Researcher: An aspartate sits on a strand of this target, right beside a patch of leucines and aromatic rings. The protein is a tail terminator from Pseudomonadota, possibly just one domain of it, and the binder is a 90-residue minibinder.

Target sequence: MSQPFDPQVVIDRLKPLQALQSVEGAAEYAAVTNLKDFRVPCAYVLLLQERTDDALARPAGRQRAIVTFGVVVAARNYGDQRGERTLEELRPLLGSVRARLMGWMPEVQGSRPVQWTRGDVLDYNHSTLLWADVYQTQHFIGGNPV

Starting binder: QSLTFASRLMLALEFLALPPGDQLEFAAEVLGESSSELASAFFVADGDDGDFVGHLRDRDGRVSTRRLSAEEFERRFEEAKERRRERERQ

Backbone model:
């Protein structure tokens, strides 16, 4: 109804991907203390921001919340010259996650198709690489119950 | 005085999630540069050292890097966000 977007719906959407050993949330992500301790390959789903767009700042009851969430994929870094083996394994993982999310309409009131906005390497060392993809969707809050 | 590993990664992710136009503006503010002199800027965490490495391209096409501790990056980023909120009240 007026609750923040629940990233569990994204976690549940990704769990069927057999290429990922696990799909986790913010608590599990926050508990990792070293890059080598990430489970690989796995994904972490994090709610990053909710905001309203400029056109809806009024007392109309219902309001659109633009949702930004991240999916951090942890993969093995093989340390190979030019990263060929690392890329061979990482690219299909990212592709699978993107294919499950892009165009999908989360089962929340007033959702829109999930849109990929950007992605880049987030962090790495000799054993582990983290890639973050950023997505947007929406839901409605306020007004009538959802 | 050091950030936790998880907090450092959340900072990197928060920065990555900025809209593209905001990303350049915030990067310039974090680095103490004028955004009018930069064509692009982004930061990546250095997993072994816990620093942030900024990769810059100026409008003449020159590339450079800048390194900040995670704590310094956080401080400057929070200050930039607060200045942004103040401008939006205008």
């Amino acid at each position: 109804m007026s609750q923040p977007f629940d990233p569990q719906v994204v976690i549940d959407r990704l769990k069927p991907l057999q290429a990922l050993q696990s799909v986790e949330g913010a608590a599990e992500y926050a508990a990792v203390t070293n890059l080598k301790d990430f489970r690989v390959p796995c994904a972490y789903v994090l709610l990053l921001q909710e905001r309203t767009d400029d056109a809806l700042a009024r007392p109309a009851g219902r309001q659109r919340a633009i949702v930004t969430f991240g999916v951090v994929v942890a993969a093995r870094n093989y340390g190979d010259q030019r990263g060929e083996r690392t890329l061979e394994e990482l690219r299909p993982l990212l592709g699978s996650v993107r294919a499950r999310l892009m165009g999908w309409m989360p089962e929340v009131q007033g959702s829109r198709p999930v849109q990929w906005t950007r992605g880049d390497v987030l962090d790495y060392n000799h054993s582990t690489l983290l890639w973050a993809d950023v997505y947007q969707t929406q839901h409605f809050i306020g007004g009538n119950p959802v | 005085q050091s950030l936790t590993f998880a907090s450092r990664l959340m900072l990197a992710l928060e920065f990555l999630a900025l809209p593209p136009g905001d990303q350049l503006e915030f990067a310039a503010e974090v680095l103490g540069e004028s955004s009018s002199e930069l064509a692009s800027a982004f930061f990546v965490a250095d997993g072994d050292d816990g620093d942030f490495v900024g990769h810059l391209r100026d409008r003449d096409g020159r590339v450079s890097t800048r390194r900040l501790s995670a704590e310094e990056f956080e401080r400057r980023f929070e200050e930039a966000k607060e200045r942004r909120r103040e401008r939006e009240r205008q």

How do they meet?

Modeller: The binder's first helix lies across that patch, while its first strand runs alongside target L122 and the aspartate, D123. The structures here are computed, and every effect on binding is a judgement from a model's assessment of the interface, not a measurement.

Researcher: What about A to P at position 6 with Q to D at position 23? Binder A6 rests on target A30, and binder Q23 hydrogen-bonds to target R118.

Modeller: Predicted binding hardly changes, so the starting design remains the current lead. The proline keeps the A30 contact, and the aspartate forms a salt bridge with R118. Exposure to water may leave that charge pair worth little more than the hydrogen bond.

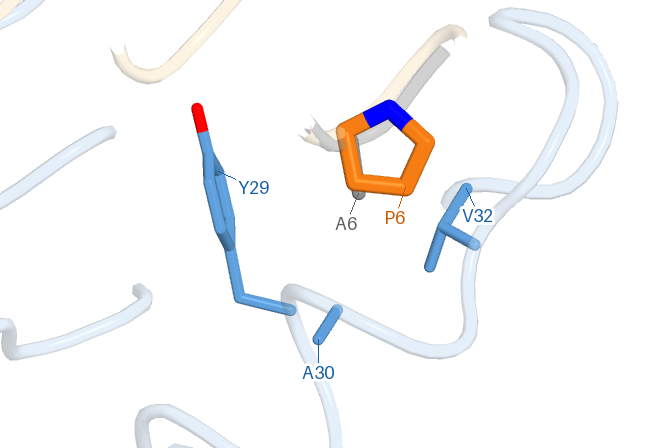
A to P at position 6 near target Y29, A30 and V32, with the old side chain gray, the new one orange and target residues blue. In every panel, a dashed line is a polar contact in that particular model; the text counts only contacts that most of the models share.

Researcher: Take L to I at position 9 and L to M at position 13. In the helix, L9 touches target Y29, F38, D123 and L130, and L13 touches target L48.

Modeller: The pair is predicted to impair binding and is dropped. No reliable pose emerges. Both residues stay hydrophobic, so shape may be the problem, but neither edit can be singled out.

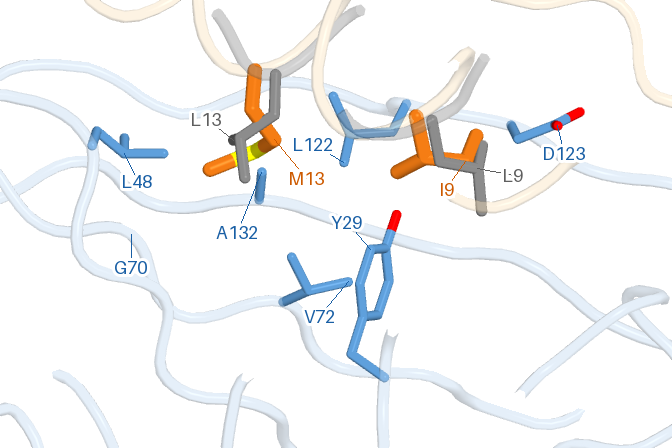
L to I at position 9 and L to M at position 13, with target Y29, L48, V72 and L122.

Researcher: And F to Q at position 5? That ring lies against the target's V32, T33, N34, L35 and F38.

Modeller: This is expected to hurt, and F5 stays. The binder cannot be placed with confidence. A polar amide is probably a poor partner for the greasy side chains lining that pocket.

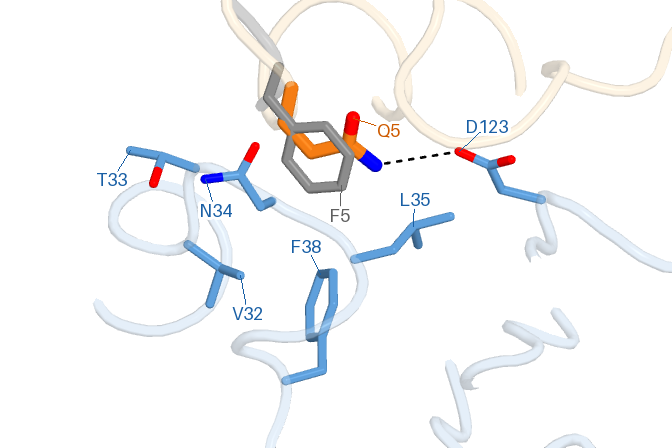
F to Q at position 5, beside target V32, L35 and F38.

Researcher: What does L to I at position 16 do? The leucine sits on target R118, A132 and V134, and its backbone hydrogen-bonds to R118.

Modeller: It makes no real difference to predicted binding, so the leucine is retained. Isoleucine leans on target D120 and L122 instead, apparently trading one set of contacts for a comparable one.

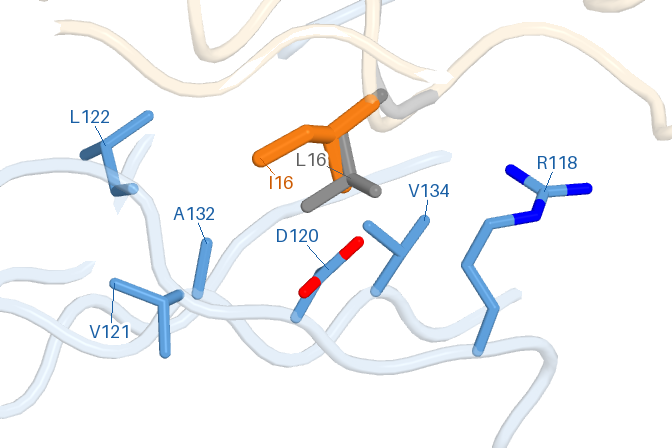
L to I at position 16, among target R118, D120, L122 and V134.

Researcher: On the binder's strand, F42 only grazes target D120. How does F to S at position 42 fare?

Modeller: It is predicted to improve binding greatly, and this variant becomes the current lead. Serine hardly reaches D120 either, but binder V44 now settles against target V121 and L122, while binder L16 loses its backbone bond to R118. Removing the bulky ring may let the strands sit closer.

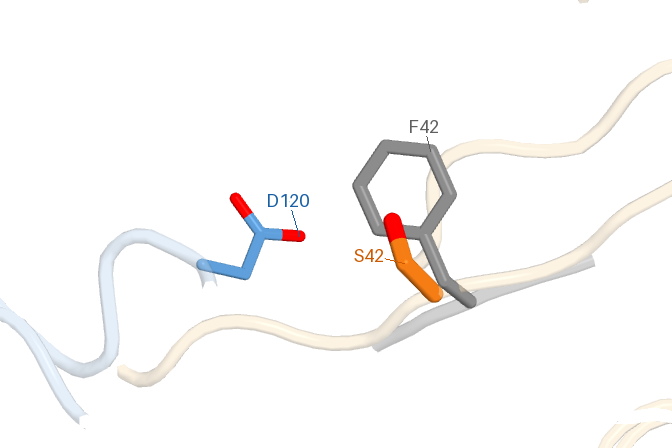
F to S at position 42, next to target D120.

Researcher: Consider F to Y at position 5 with A to S at position 45. F5 occupies the pocket by target L35 and F38. A45 touches target D123 and pairs its backbone with target L122.

Modeller: Together they are expected to help, and both enter the current lead. Each keeps its old contacts and adds a hydrogen bond to D123. A carboxylate readily accepts bonds from hydroxyls, which could explain the gain, though this variant cannot divide the credit.

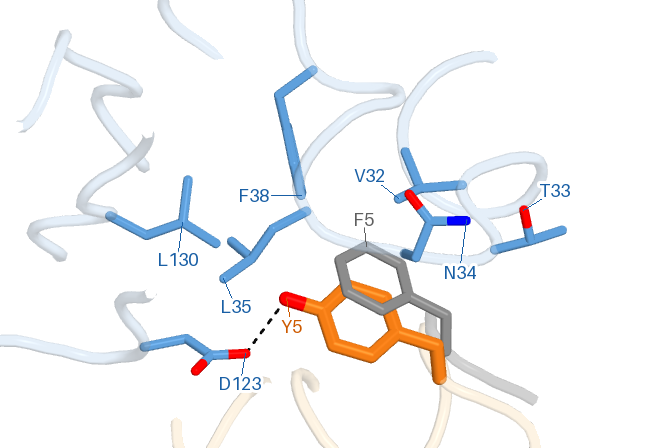
F to Y at position 5, with target L35, F38 and D123.

Researcher: What happens with A to F at position 17? The alanine touches target V134, with a backbone bond to target R118.

Modeller: A large loss of binding is predicted, so alanine stays. The ring reaches target L48, Q49 and T68, but at the helix's other end, binder A6 and M10 come off target A30 and Y29. The extra bulk probably levers the helix out of place.

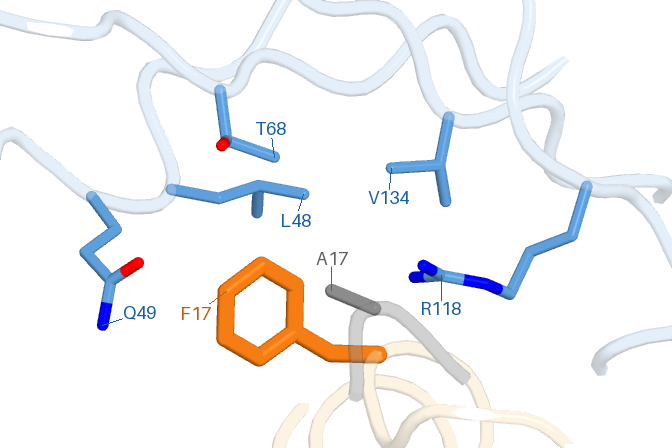
A to F at position 17, near target L48, Q49, T68 and V134.

Researcher: And L to H at position 16? In the current lead, that leucine covers target R118, G119, D120, A132 and V134.

Modeller: Histidine is expected to hurt and is not kept. It touches only R118 and D120. The polar ring seems a poor replacement for an aliphatic side chain over A132 and V134.

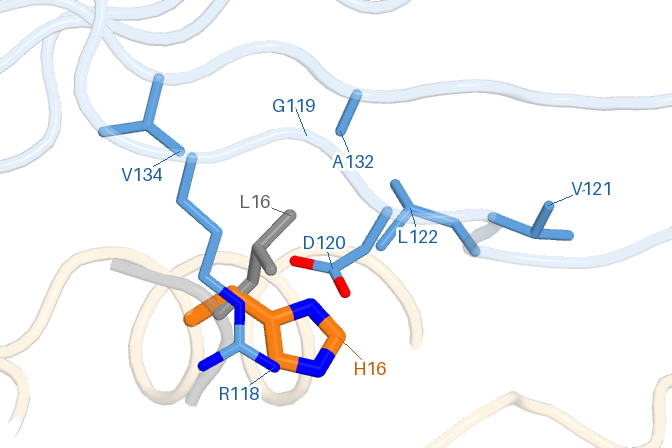
L to H at position 16, with target R118, D120, A132 and V134.

Researcher: Binder L13 rests on target L48. What about L to F at position 13?

Modeller: That is predicted to impair binding severely, leaving the current lead unchanged. Yet the ring touches target L46, L48, G70, V72, L122 and A132. The contacts don't explain the loss; perhaps the ring wedges the helix into a poorer overall fit.

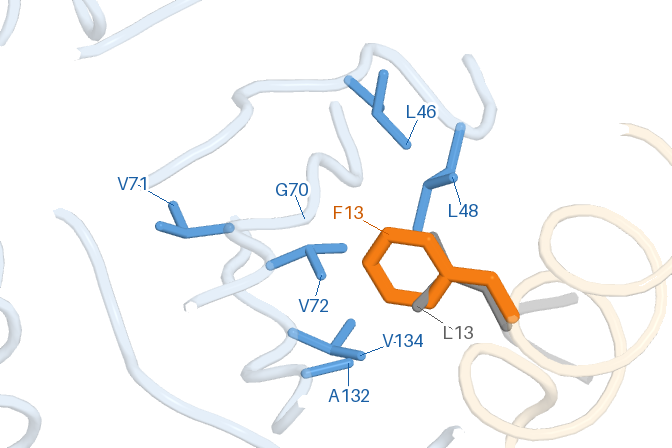
L to F at position 13, over target L46, L48, V72 and A132.

Researcher: Suppose we combine L to F at position 16 with S to K at position 42. L16 spans the target surface from R118 to V134, and S42 just brushes target D120.

Modeller: Expect the combination to hurt badly; neither edit is carried forward. Phenylalanine keeps leucine's partners and lysine makes a salt bridge with D120, while binder Y5 loses its packing against target D123. Added bulk at either position could be responsible.

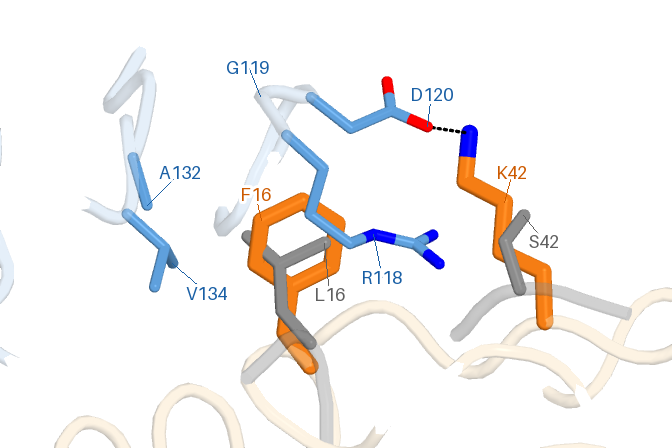
L to F at position 16 and S to K at position 42, around target R118, D120 and V134.

Researcher: How about L to F at position 9 and A to W at position 17? L9 sits among target Y29, F38, D123 and L130, and A17 against target V134.

Modeller: They are predicted to impair binding sharply and are set aside. F9 spreads onto target V32, T33 and N34, which binder Y5 loses, so the rings seem to compete for one pocket. W17 moves to target L48, giving up V134 and the backbone bond to R118. Either could contribute.

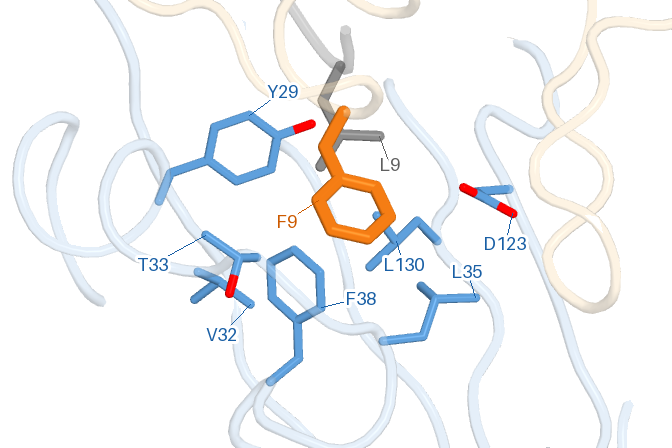
L to F at position 9, with target Y29, V32, T33 and F38.

Researcher: What of A to F at position 6 with L to D at position 13? The old residues contact target A30 and L48, respectively.

Modeller: This variant is expected to hurt a great deal, so the current lead stands. There is no trustworthy pose to inspect. Burying a charge against L48 would be costly, and a ring may crowd A30, but the effects cannot be separated.

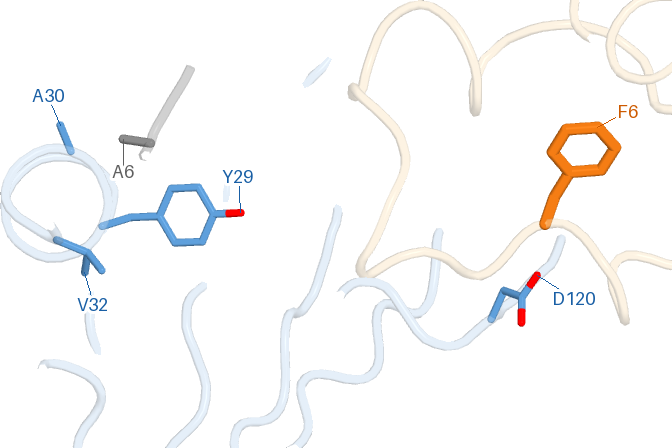
A to F at position 6, laid onto the earlier design's pose, near target Y29, A30 and V32.

Researcher: Take L to V at position 9 with A to L at position 12. L9 contacts target Y29, F38, D123 and L130, while A12 scarcely reaches target L122.

Modeller: These are predicted to improve binding, making a new current lead. V9 touches Y29, L122 and L130, L12 packs against L122, and binder A6 gains Y29. Shifting bulk one turn along the helix may seat it better, although neither edit is tested alone.

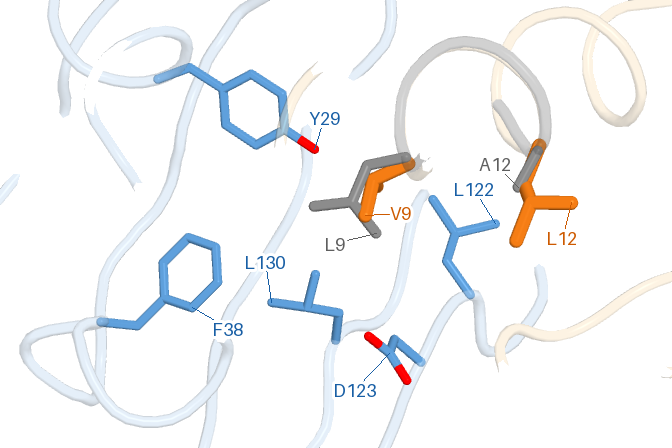
L to V at position 9 and A to L at position 12, with target Y29, L122 and L130.

Researcher: And P to E at position 19 with D to Y at position 46? Loop residue P19 skims target R118, and strand residue D46 skims target D123.

Modeller: Binding is predicted to stay about level, and the edits are not adopted. E19 forms a salt bridge with R118, and Y46 lies against target Y124. These contacts may be too peripheral to matter much.

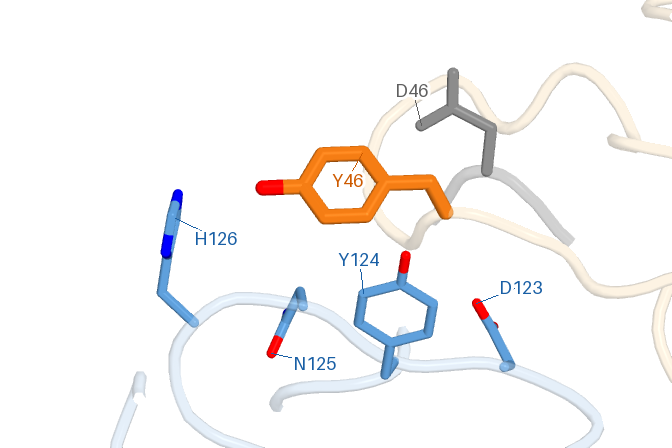
D to Y at position 46, beside target D123 and Y124.

Researcher: What does Y to W at position 5 do? The tyrosine fills the pocket of target V32, T33, N34, L35 and F38, and hydrogen-bonds to target D123.

Modeller: It is expected to hurt considerably, so tyrosine stays. Tryptophan still bonds to D123, but leaves T33 and N34 for target Y29 and L130. The double ring is probably too large to sit the same way.

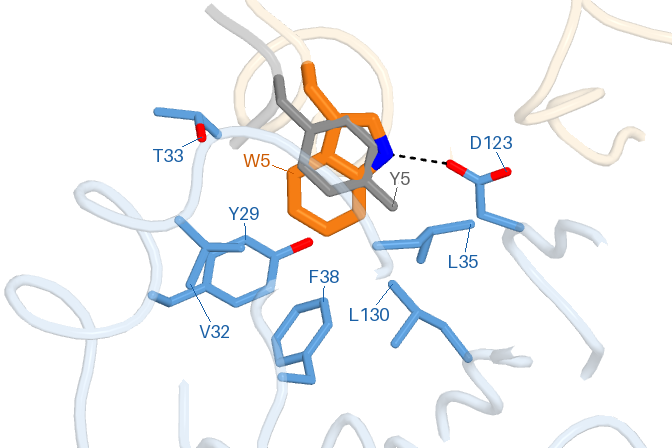
Y to W at position 5, among target Y29, T33, F38 and D123.

Researcher: And Y to L at position 5, replacing that same ring and its bond to D123?

Modeller: Predicted binding is essentially unchanged, and the current lead keeps Y5. Leucine retains the pocket contacts without the hydrogen bond, while binder V9 picks up D123. This suggests that hydrophobic fit matters more here than the hydroxyl or aromaticity.

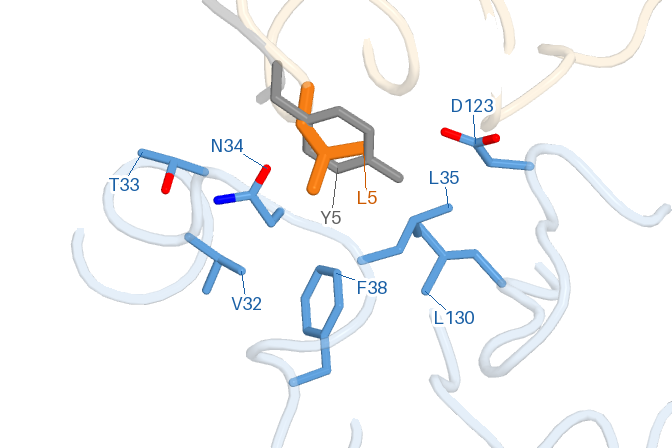
Y to L at position 5, with target V32, L35, F38 and D123.

Researcher: Which design comes out best overall?

Modeller: The one carrying Y5, V9, L12, S42 and S45. It has a confidently modelled interface and is predicted to bind far better than the start.

Final binder: QSLTYASRVMLLLEFLALPPGDQLEFAAEVLGESSSELASASFVSDGDDGDFVGHLRDRDGRVSTRRLSAEEFERRFEEAKERRRERERQ

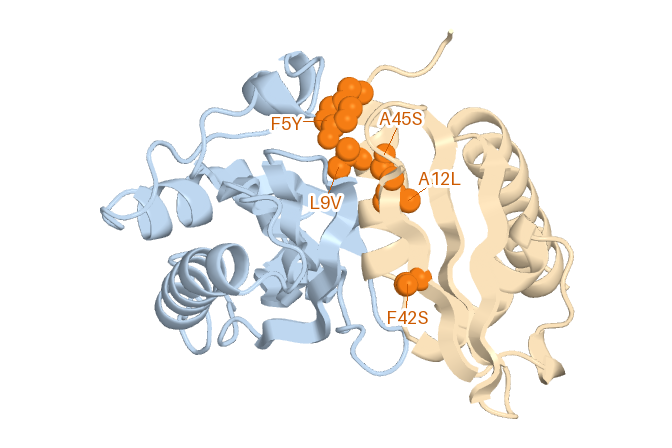
The whole final complex, with the target pale blue, the binder pale orange and side chains that differ from the start as orange spheres.

Researcher: So what does this target want from a binder?

Modeller: The predictions favor a helix with hydrophobic side chains of moderate size. Binder position 5 takes tyrosine, phenylalanine or leucine against target L35 and F38. V9 and L12 work as a pair around target L122, L13 suits target L48, and position 16 prefers an aliphatic side chain, with small A17 beside target V134.

Along the binder's strand, they favor a small serine at 42, V44 against target V121 and L122, and S45 pairing its backbone with L122 while offering a hydroxyl to D123.

They argue against glutamine or tryptophan at 5, histidine at 16, and phenylalanine at 13 or 17. Variants adding salt bridges to target R118 or D120 bring no predicted gain, and extra contacts seem to count for little when a side chain is too bulky for its place.